Nanobody substitutions against a STAS-like protein

The target is a STAS-like domain-containing protein from Limosilactobacillus, possibly just one domain of it.

Target sequence: MKKIIVKDLIKSDSATSPEKAEPLYNALVESVNNEEKVSVDFSNLVTITTAFFNSSIGKLYSTYSADTLNKFIKLDGKTLTTLQFDKLKLVMQNAKSKLSENDIQEEID

Starting nanobody: QVQLVESGGGLVQAEGSLRLSCLVSGDFSNYGYIGWYRQAPGKQREFVARILRNGTIDYADSVRGRFTISKDNSKKTLYLQMGSLQPEDTAVYYCRLFGKDDYWGQGTQVTVSS

Folding the sequences together gives this model.
Amino acid sequence: MKKIIVKDLIKSDSATSPEKAEPLYNALVESVNNEEKVSVDFSNLVTITTAFFNSSIGKLYSTYSADTLNKFIKLDGKTLTTLQFDKLKLVMQNAKSKLSENDIQEEID
Amino acid sequence: QVQLVESGGGLVQAEGSLRLSCLVSGDFSNYGYIGWYRQAPGKQREFVARILRNGTIDYADSVRGRFTISKDNSKKTLYLQMGSLQPEDTAVYYCRLFGKDDYWGQGTQVTVSS
């Protein structure tokens, strides 16, 4: 299983902005398109914001189903603090909720 | 819902050329990639070529330099130009749209005679 170390990928211990999230987002898109399982390691980050999670993880739900993402992407929760993990869970819940609303509207149209 | 309809298959002599088309009904813009796979009798379906959402093109090693994938967004059509065809290229060719859902066409038969 391929492993992505976020600190190394973004060359910073501060995962704080959409711009810094872009390398992670692109790497995950590549892995999913290749149908290759990948693990994401969040070790040694000083700061991780909801903006970072939204632009790296949440953004994936606009292109791929939750089932597809779960099949290929493992987010290594043990490398996150409890607070960081809670931020990630909220981002994922919000991304899924927005997808569900869009599906309902498309069916009505 | 997306539907994929392949066409352009047929019988062709070795070293010949053939152009496959895949017409896409539905949204062509929000996907991971669109591409071609093939399945020879008694073998597993294998990757041939794809175009990623960002425009990057990938080819299987066995077809690199002989096949060209392209698309026309205005016509919602994916193409596979196949050149220097060999009997080993004989297969059913499938169009695939991979993303939110995984869509496959019905396939089109390509047969290369020696």

The site combines helical residues of the target (Tyr25, Glu30, Val32, Asn33, Asn34, Ser62, Thr63, Thr68 and Phe72) with its loop residues Glu35, Tyr64 and Ser65. Numbering runs sequentially along each chain, not by an antibody scheme. All structures and binding effects here come from computation rather than measurement. Each design modifies the running best, initially the starting nanobody, and every substitution is in the binder.

1. Q: The binder's Arg50, in CDR2, packs against target Asn33 and hydrogen bonds to its backbone and to target Asn34. In what direction, if any, would arginine 50 to threonine move predicted binding? A: Sharply downward. The model finds no reliable binding mode. Threonine is probably too short to reach the groups to which arginine donates hydrogen bonds.

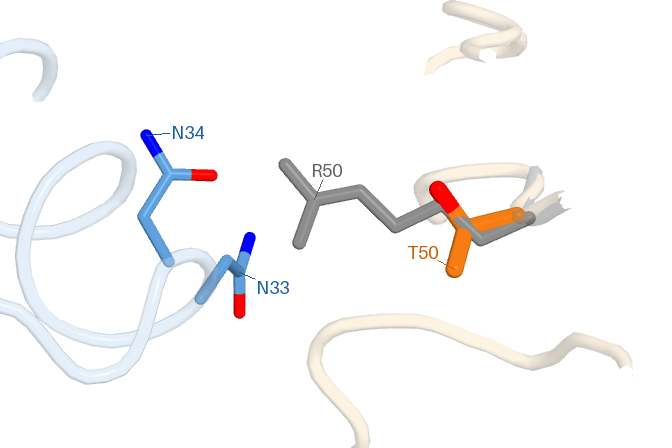
Arginine 50 to threonine, overlaid on the earlier pose near target Asn33 and Asn34, with the old side chain gray, the new one orange and target residues blue. In every panel, a dashed line is a polar contact in that particular model; the discussion ignores those that don't recur across predictions.

2. Q: The binder's Arg96, in CDR3, forms a salt bridge with target Glu35. Is predicted binding preserved, improved, or reduced following arginine 96 to glycine? A: Greatly reduced, and the placement of the nanobody becomes uncertain. Glycine has no side chain, so the likely cause is the loss of a positive partner for Glu35.

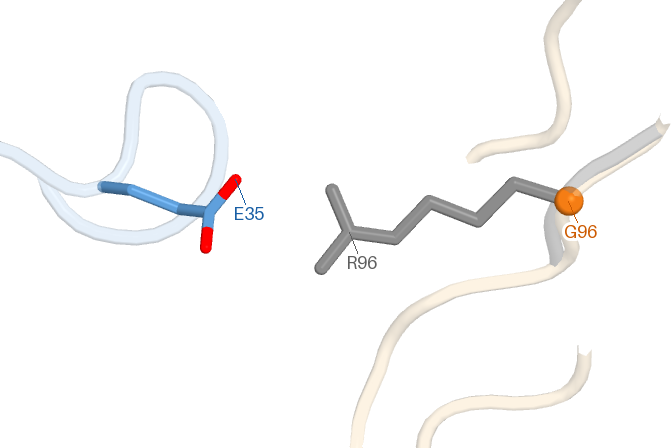
Arginine 96 to glycine, overlaid on the earlier pose near target Glu35.

3. Q: Could you tell me whether arginine 50 to leucine, at the binder's contact with target Asn33 and Asn34, improves predicted affinity? A: No, it drops steeply, and no dependable complex emerges. Leucine offers a hydrophobic surface but cannot hydrogen bond through its side chain, which suggests that packing alone is not enough here.

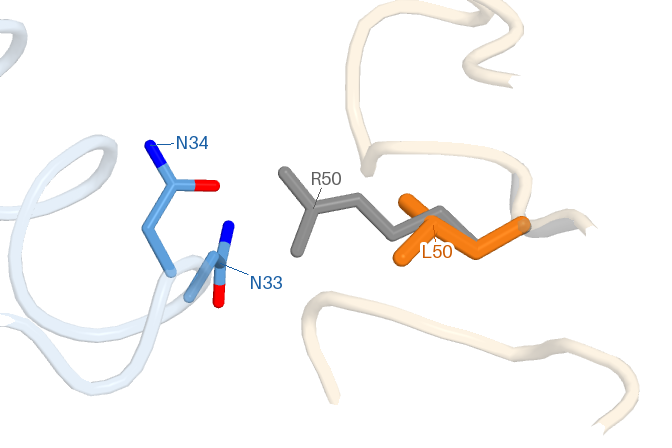
Arginine 50 to leucine, overlaid on the earlier pose near target Asn33 and Asn34.

4. Q: The binder's Gly99, in CDR3, only grazes target Thr63, Tyr64, Ser65 and Thr68. How does glycine 99 to tyrosine fare in the predictions against the running best? A: It fares far worse, with no credible docking. There may be no room for a ring where the loop runs so close to the target, or the loop may need a backbone shape that glycine adopts easily.

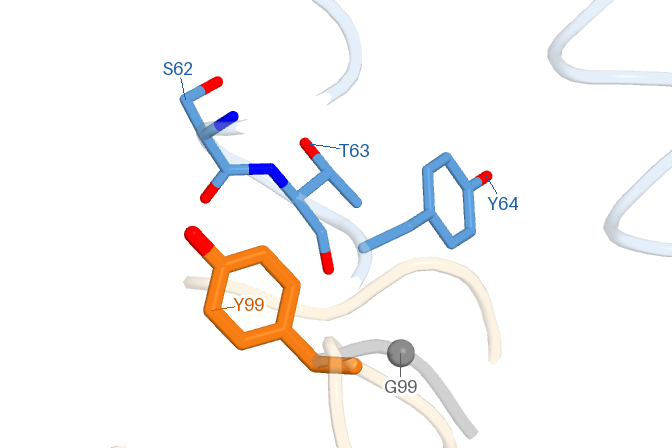
Glycine 99 to tyrosine, overlaid on the earlier pose near target Ser62, Thr63 and Tyr64.

5. Q: The binder's Thr56, in CDR2, has no consistent contact with the target. Which way, if at all, would threonine 56 to arginine move predicted binding? A: Upward. Arg56 forms a salt bridge with target Glu30, presumably because its long, positive side chain spans a gap that threonine cannot. The design gains overall even though binder Asn30 loses its hydrogen bond to the target's Ser62 backbone and binder Lys100 stops packing against target Leu99. This becomes the running best, and Arg56 is carried forward.

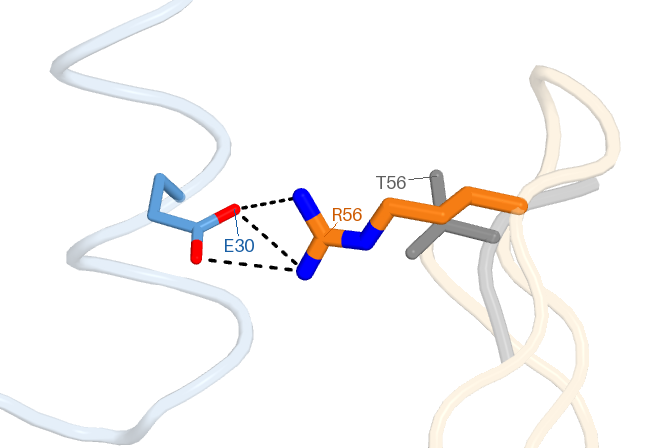
Threonine 56 to arginine, with target Glu30.

6. Q: The binder's Arg50 still hydrogen bonds to the target's Asn33 backbone and Asn34. Is predicted binding preserved, improved, or reduced following arginine 50 to aspartate? A: Severely reduced, leaving the binding geometry unresolved. Aspartate is short and accepts hydrogen bonds where arginine donates them. Its negative charge is probably also unwelcome near target Glu30 and Glu35.

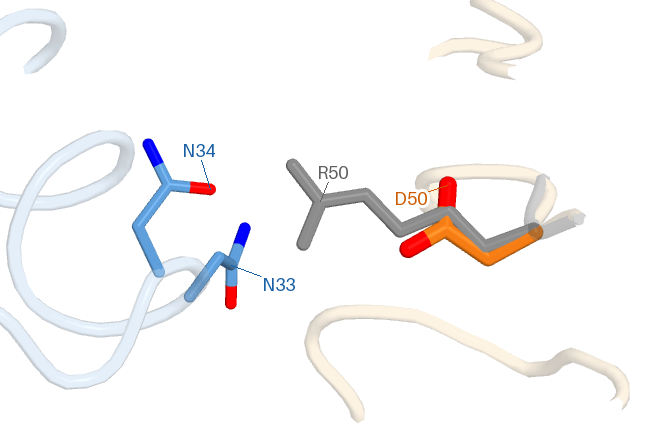
Arginine 50 to aspartate, overlaid on the earlier pose near target Asn33 and Asn34.

7. Q: The binder's Tyr33, in CDR1, rests against target Asn33, while its Phe98, in CDR3, lies against target Val32, Asn33 and Thr68. Do tyrosine 33 to phenylalanine and phenylalanine 98 to leucine together improve predicted affinity? A: No, it falls a long way, and the model cannot place the binder with confidence. Leucine may cover the patch less fully than a ring does, but this design alone cannot separate the two substitutions.

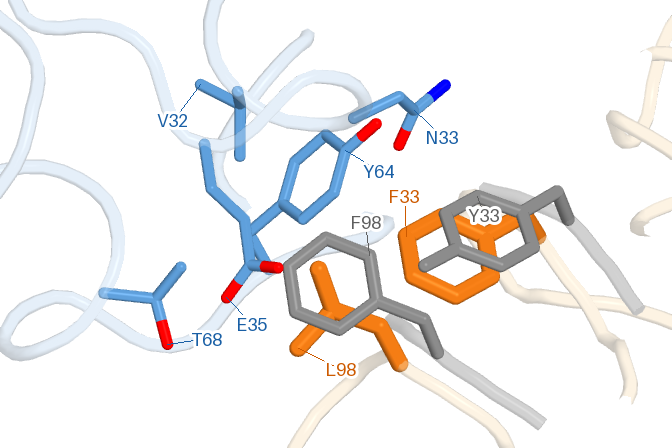
Phenylalanine 98 to leucine and tyrosine 33 to phenylalanine, with target Val32, Asn33, Glu35, Tyr64 and Thr68.

8. Q: The binder's Leu52, in CDR2, brushes target Asn33, and its Lys100, in CDR3, makes a backbone-to-backbone hydrogen bond with target Thr63. How does leucine 52 to isoleucine, combined with lysine 100 to aspartate, compare with the running best in the predictions? A: It fares much worse, without a trustworthy complex. Reversing the charge at 100 is the more drastic chemical change, but isoleucine's branching next to the backbone could also matter, and neither is tested alone.

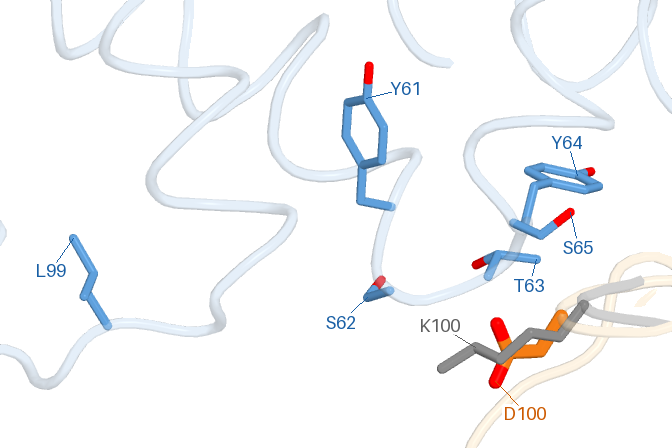
Lysine 100 to aspartate, with target Tyr61 through Ser65 and Leu99.

9. Q: The ring of binder Tyr33 lies against target Asn33. In what direction would tyrosine 33 to threonine move predicted binding, if it moves at all? A: Far downward, and the docking becomes unreliable. Threonine keeps a hydroxyl but gives up the ring, so the broad, flat surface is probably what this contact needs.

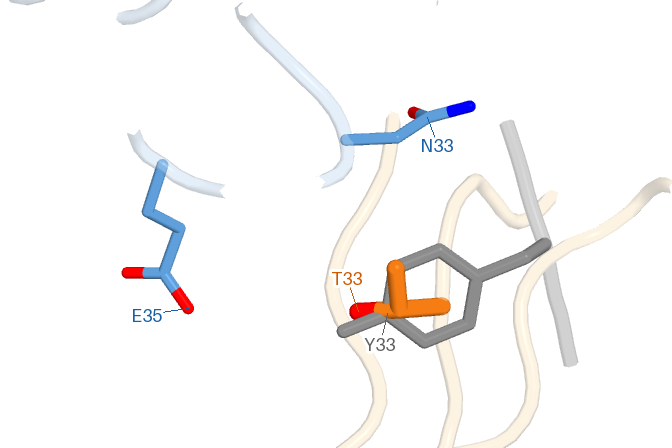
Tyrosine 33 to threonine, with target Asn33 and Glu35.

10. Q: The binder's Tyr31, in CDR1, makes glancing contact with target Thr63, and its Arg96 pairs with target Glu35. Is predicted binding preserved, improved, or reduced following tyrosine 31 to serine with arginine 96 to tyrosine? A: Greatly reduced, with no convincing arrangement of the two proteins. Losing the salt bridge could be enough, as design 2 suggests, so the effect of Ser31 remains unknown.

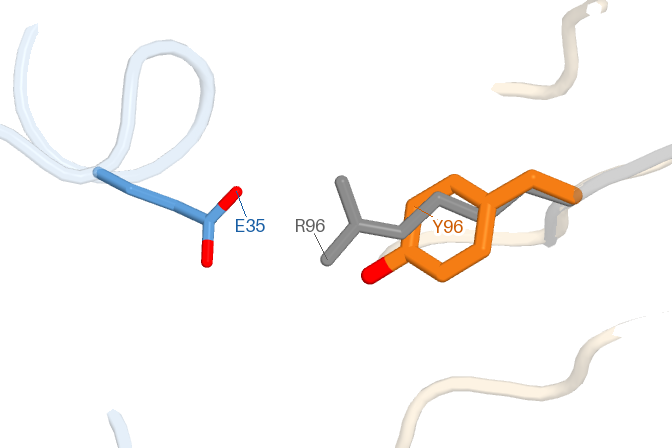
Arginine 96 to tyrosine, overlaid on the earlier pose near target Glu35.

11. Q: The backbone of binder Lys100 hydrogen bonds to that of target Thr63. Could you tell me whether lysine 100 to phenylalanine improves predicted affinity? A: No, it drops sharply, and the binding mode is left in doubt. That bond does not explain the result, since phenylalanine has the same backbone groups. A rigid ring may crowd the loop, or lysine's charge may matter.

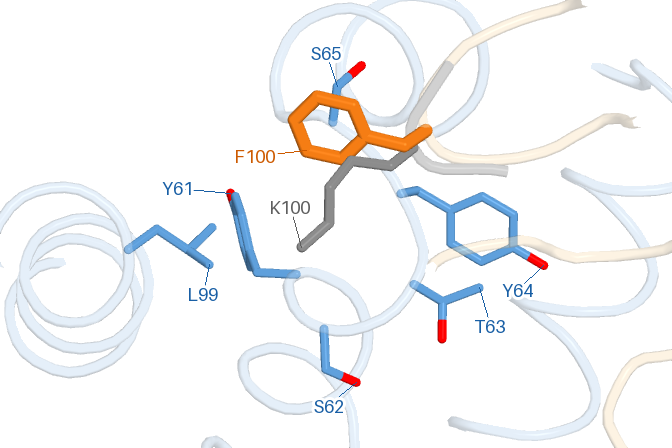
Lysine 100 to phenylalanine, with target Tyr61 through Ser65 and Leu99.

12. Q: How does arginine 50 to glutamate, at the binder's hydrogen bonds to target Asn33 and Asn34, fare in the predictions against the running best? A: It fares far worse and yields no dependable placement. Glutamate reaches farther than aspartate but is still a negative acceptor. Taken with threonine and leucine, these results suggest that the position needs a long hydrogen bond donor, perhaps with a positive charge too.

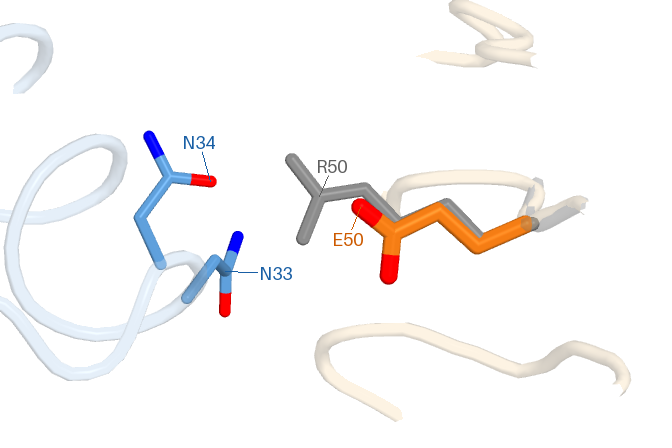
Arginine 50 to glutamate, overlaid on the earlier pose near target Asn33 and Asn34.

13. Q: The binder's Tyr33 sits against target Asn33, and its Arg96 forms a salt bridge with target Glu35. Which way, if at all, would tyrosine 33 to phenylalanine plus arginine 96 to tyrosine move predicted binding? A: Steeply downward, with no well-defined complex. As in designs 2 and 10, Glu35 loses its charged partner. That makes position 96 the likelier cause, though this pairing does not isolate it.

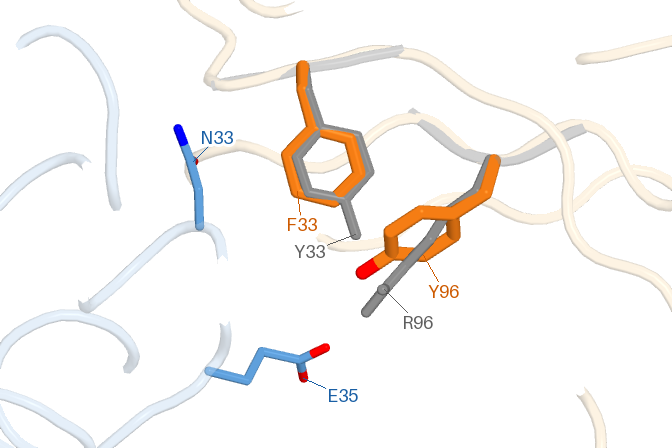
Tyrosine 33 to phenylalanine and arginine 96 to tyrosine, overlaid on the earlier pose near target Asn33 and Glu35.

14. Q: The binder's Leu52 only skims target Asn33. Is predicted binding preserved, improved, or reduced following leucine 52 to glutamate? A: Greatly reduced. Glu52 does pack against Asn33, but the neighboring binder Arg53 loses its hydrogen bond to target Thr63. The new negative charge may be repelled by target Glu30 or may draw Arg53 away. A closer contact at one position need not improve the whole interface.

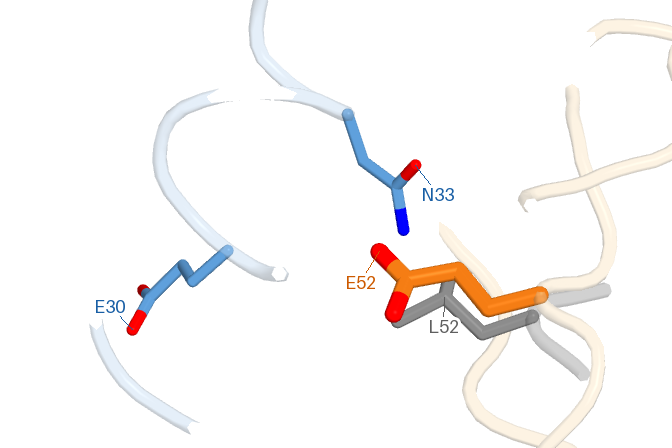
Leucine 52 to glutamate, with target Glu30 and Asn33.

15. Q: The binder's Tyr33 packs against target Asn33. Does tyrosine 33 to phenylalanine, on its own, improve predicted affinity? A: Yes, it improves. Phe33 keeps that packing, binder Asn30 regains its hydrogen bond to the target's Ser62 backbone, and binder Lys100 now packs against target Thr63. The ring appears to be the useful part, and removing the hydroxyl may let it settle more closely. This points to Leu98 and Tyr96 as the liabilities in designs 7 and 13. Phe33 joins Arg56 in the new running best.

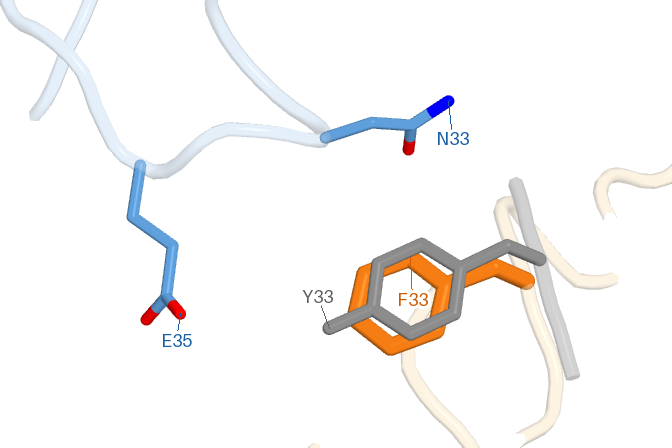
Tyrosine 33 to phenylalanine, with target Asn33 and Glu35.

16. Q: Neither the binder's Ile57, in CDR2, nor its Asp101, in CDR3, has a lasting contact with the target. How does isoleucine 57 to leucine, combined with aspartate 101 to glycine, compare with the running best in the predictions? A: It fares far better, although neither new residue makes a steady contact either. Binder Arg53 now packs against target Thr63, and binder Gly99 forms a backbone-to-backbone hydrogen bond with target Ser65, while binder Lys100 loses its backbone bond to that serine. The effect seems indirect: Gly101 may let CDR3 reseat while removing a negative charge near an acidic site, and Leu57 may adjust CDR2. Neither can be credited alone, and both are carried forward in the new running best.

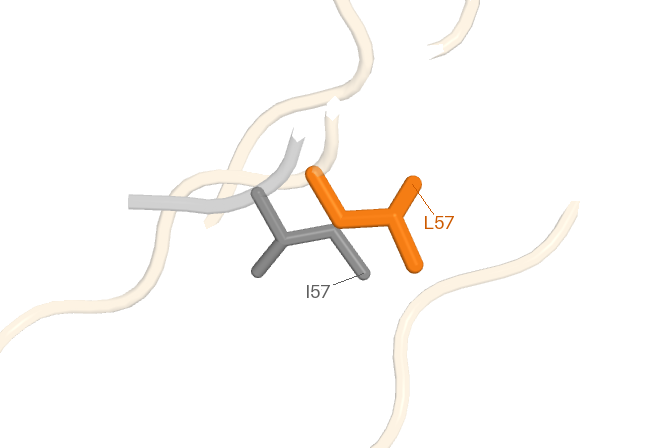
Isoleucine 57 to leucine, with no target residue close enough to be drawn.

17. Q: The binder's Arg96 retains its salt bridge with target Glu35. In what direction, if any, would arginine 96 to tyrosine alone move predicted binding? A: Sharply downward, and the model no longer settles on a reliable complex. This time the substitution is isolated. Neither tiny glycine nor bulky tyrosine replaces arginine, which suggests that charge pairing matters here more than filling space.

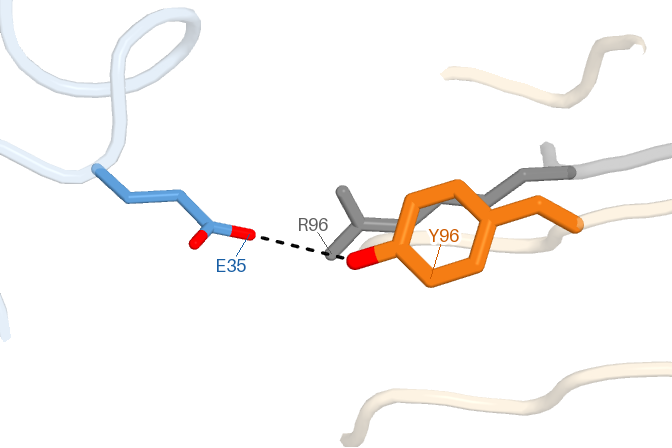
Arginine 96 to tyrosine, with target Glu35.

18. Q: The binder's Arg50 hydrogen bonds to target Asn33 and Asn34, and its Arg53, also in CDR2, hydrogen bonds to and packs against target Thr63. Is predicted binding preserved, improved, or reduced following arginine 50 to serine with arginine 53 to lysine? A: Severely reduced, with the binder's position uncertain. Serine probably lacks the reach needed at 50, where every other replacement also does badly. Whether lysine alone could serve at 53 remains open.

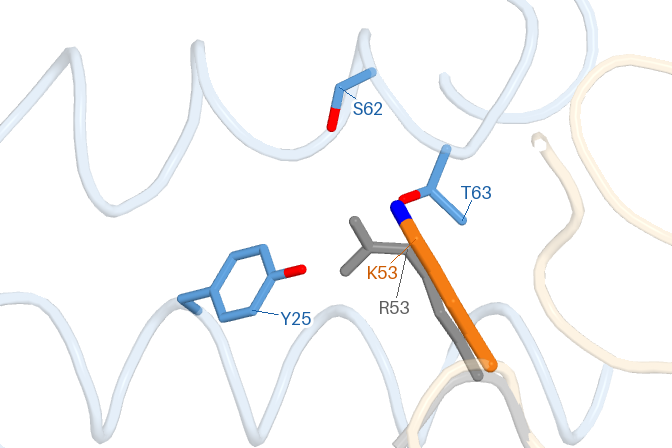
Arginine 53 to lysine, overlaid on the earlier pose near target Tyr25, Ser62 and Thr63.

The overall best is design 16, which carries tyrosine 33 to phenylalanine, threonine 56 to arginine, isoleucine 57 to leucine and aspartate 101 to glycine. It is predicted to bind far better than the starting nanobody, and its interface is modelled with confidence.

Final nanobody: QVQLVESGGGLVQAEGSLRLSCLVSGDFSNYGFIGWYRQAPGKQREFVARILRNGRLDYADSVRGRFTISKDNSKKTLYLQMGSLQPEDTAVYYCRLFGKGDYWGQGTQVTVSS

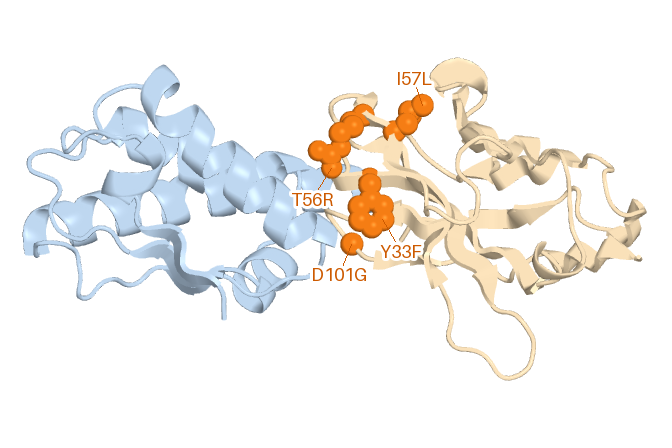
The whole final complex, with the target pale blue, the binder pale orange and side chains that differ from the start shown as orange spheres.

The predictions favor a binder that meets the target's Glu30 to Glu35 stretch with long, positive side chains: Arg50 for the Asn33 backbone and Asn34, Arg96 for Glu35, and Arg56 for Glu30. They also favor aromatic packing, with phenylalanine at binder position 33 against target Asn33 and probably at 98 against target Val32, Glu35 and Thr68.

Along the target's Ser62 to Ser65 stretch, the favored binder has Asn30 bonding to the Ser62 backbone, Arg53 and Lys100 holding Thr63, and Gly99 pairing with the Ser65 backbone. Leu57 and Gly101 are best kept together, since their predicted benefit is known only as a pair.

The predictions argue against replacing Arg50 or Arg96, removing the ring at 33, putting rings at 99 or 100, and adding negative charge at 50, 52 or possibly 100. Binder Asp102 still lies close to the like-charged target Glu35, a possible weakness that no design tests.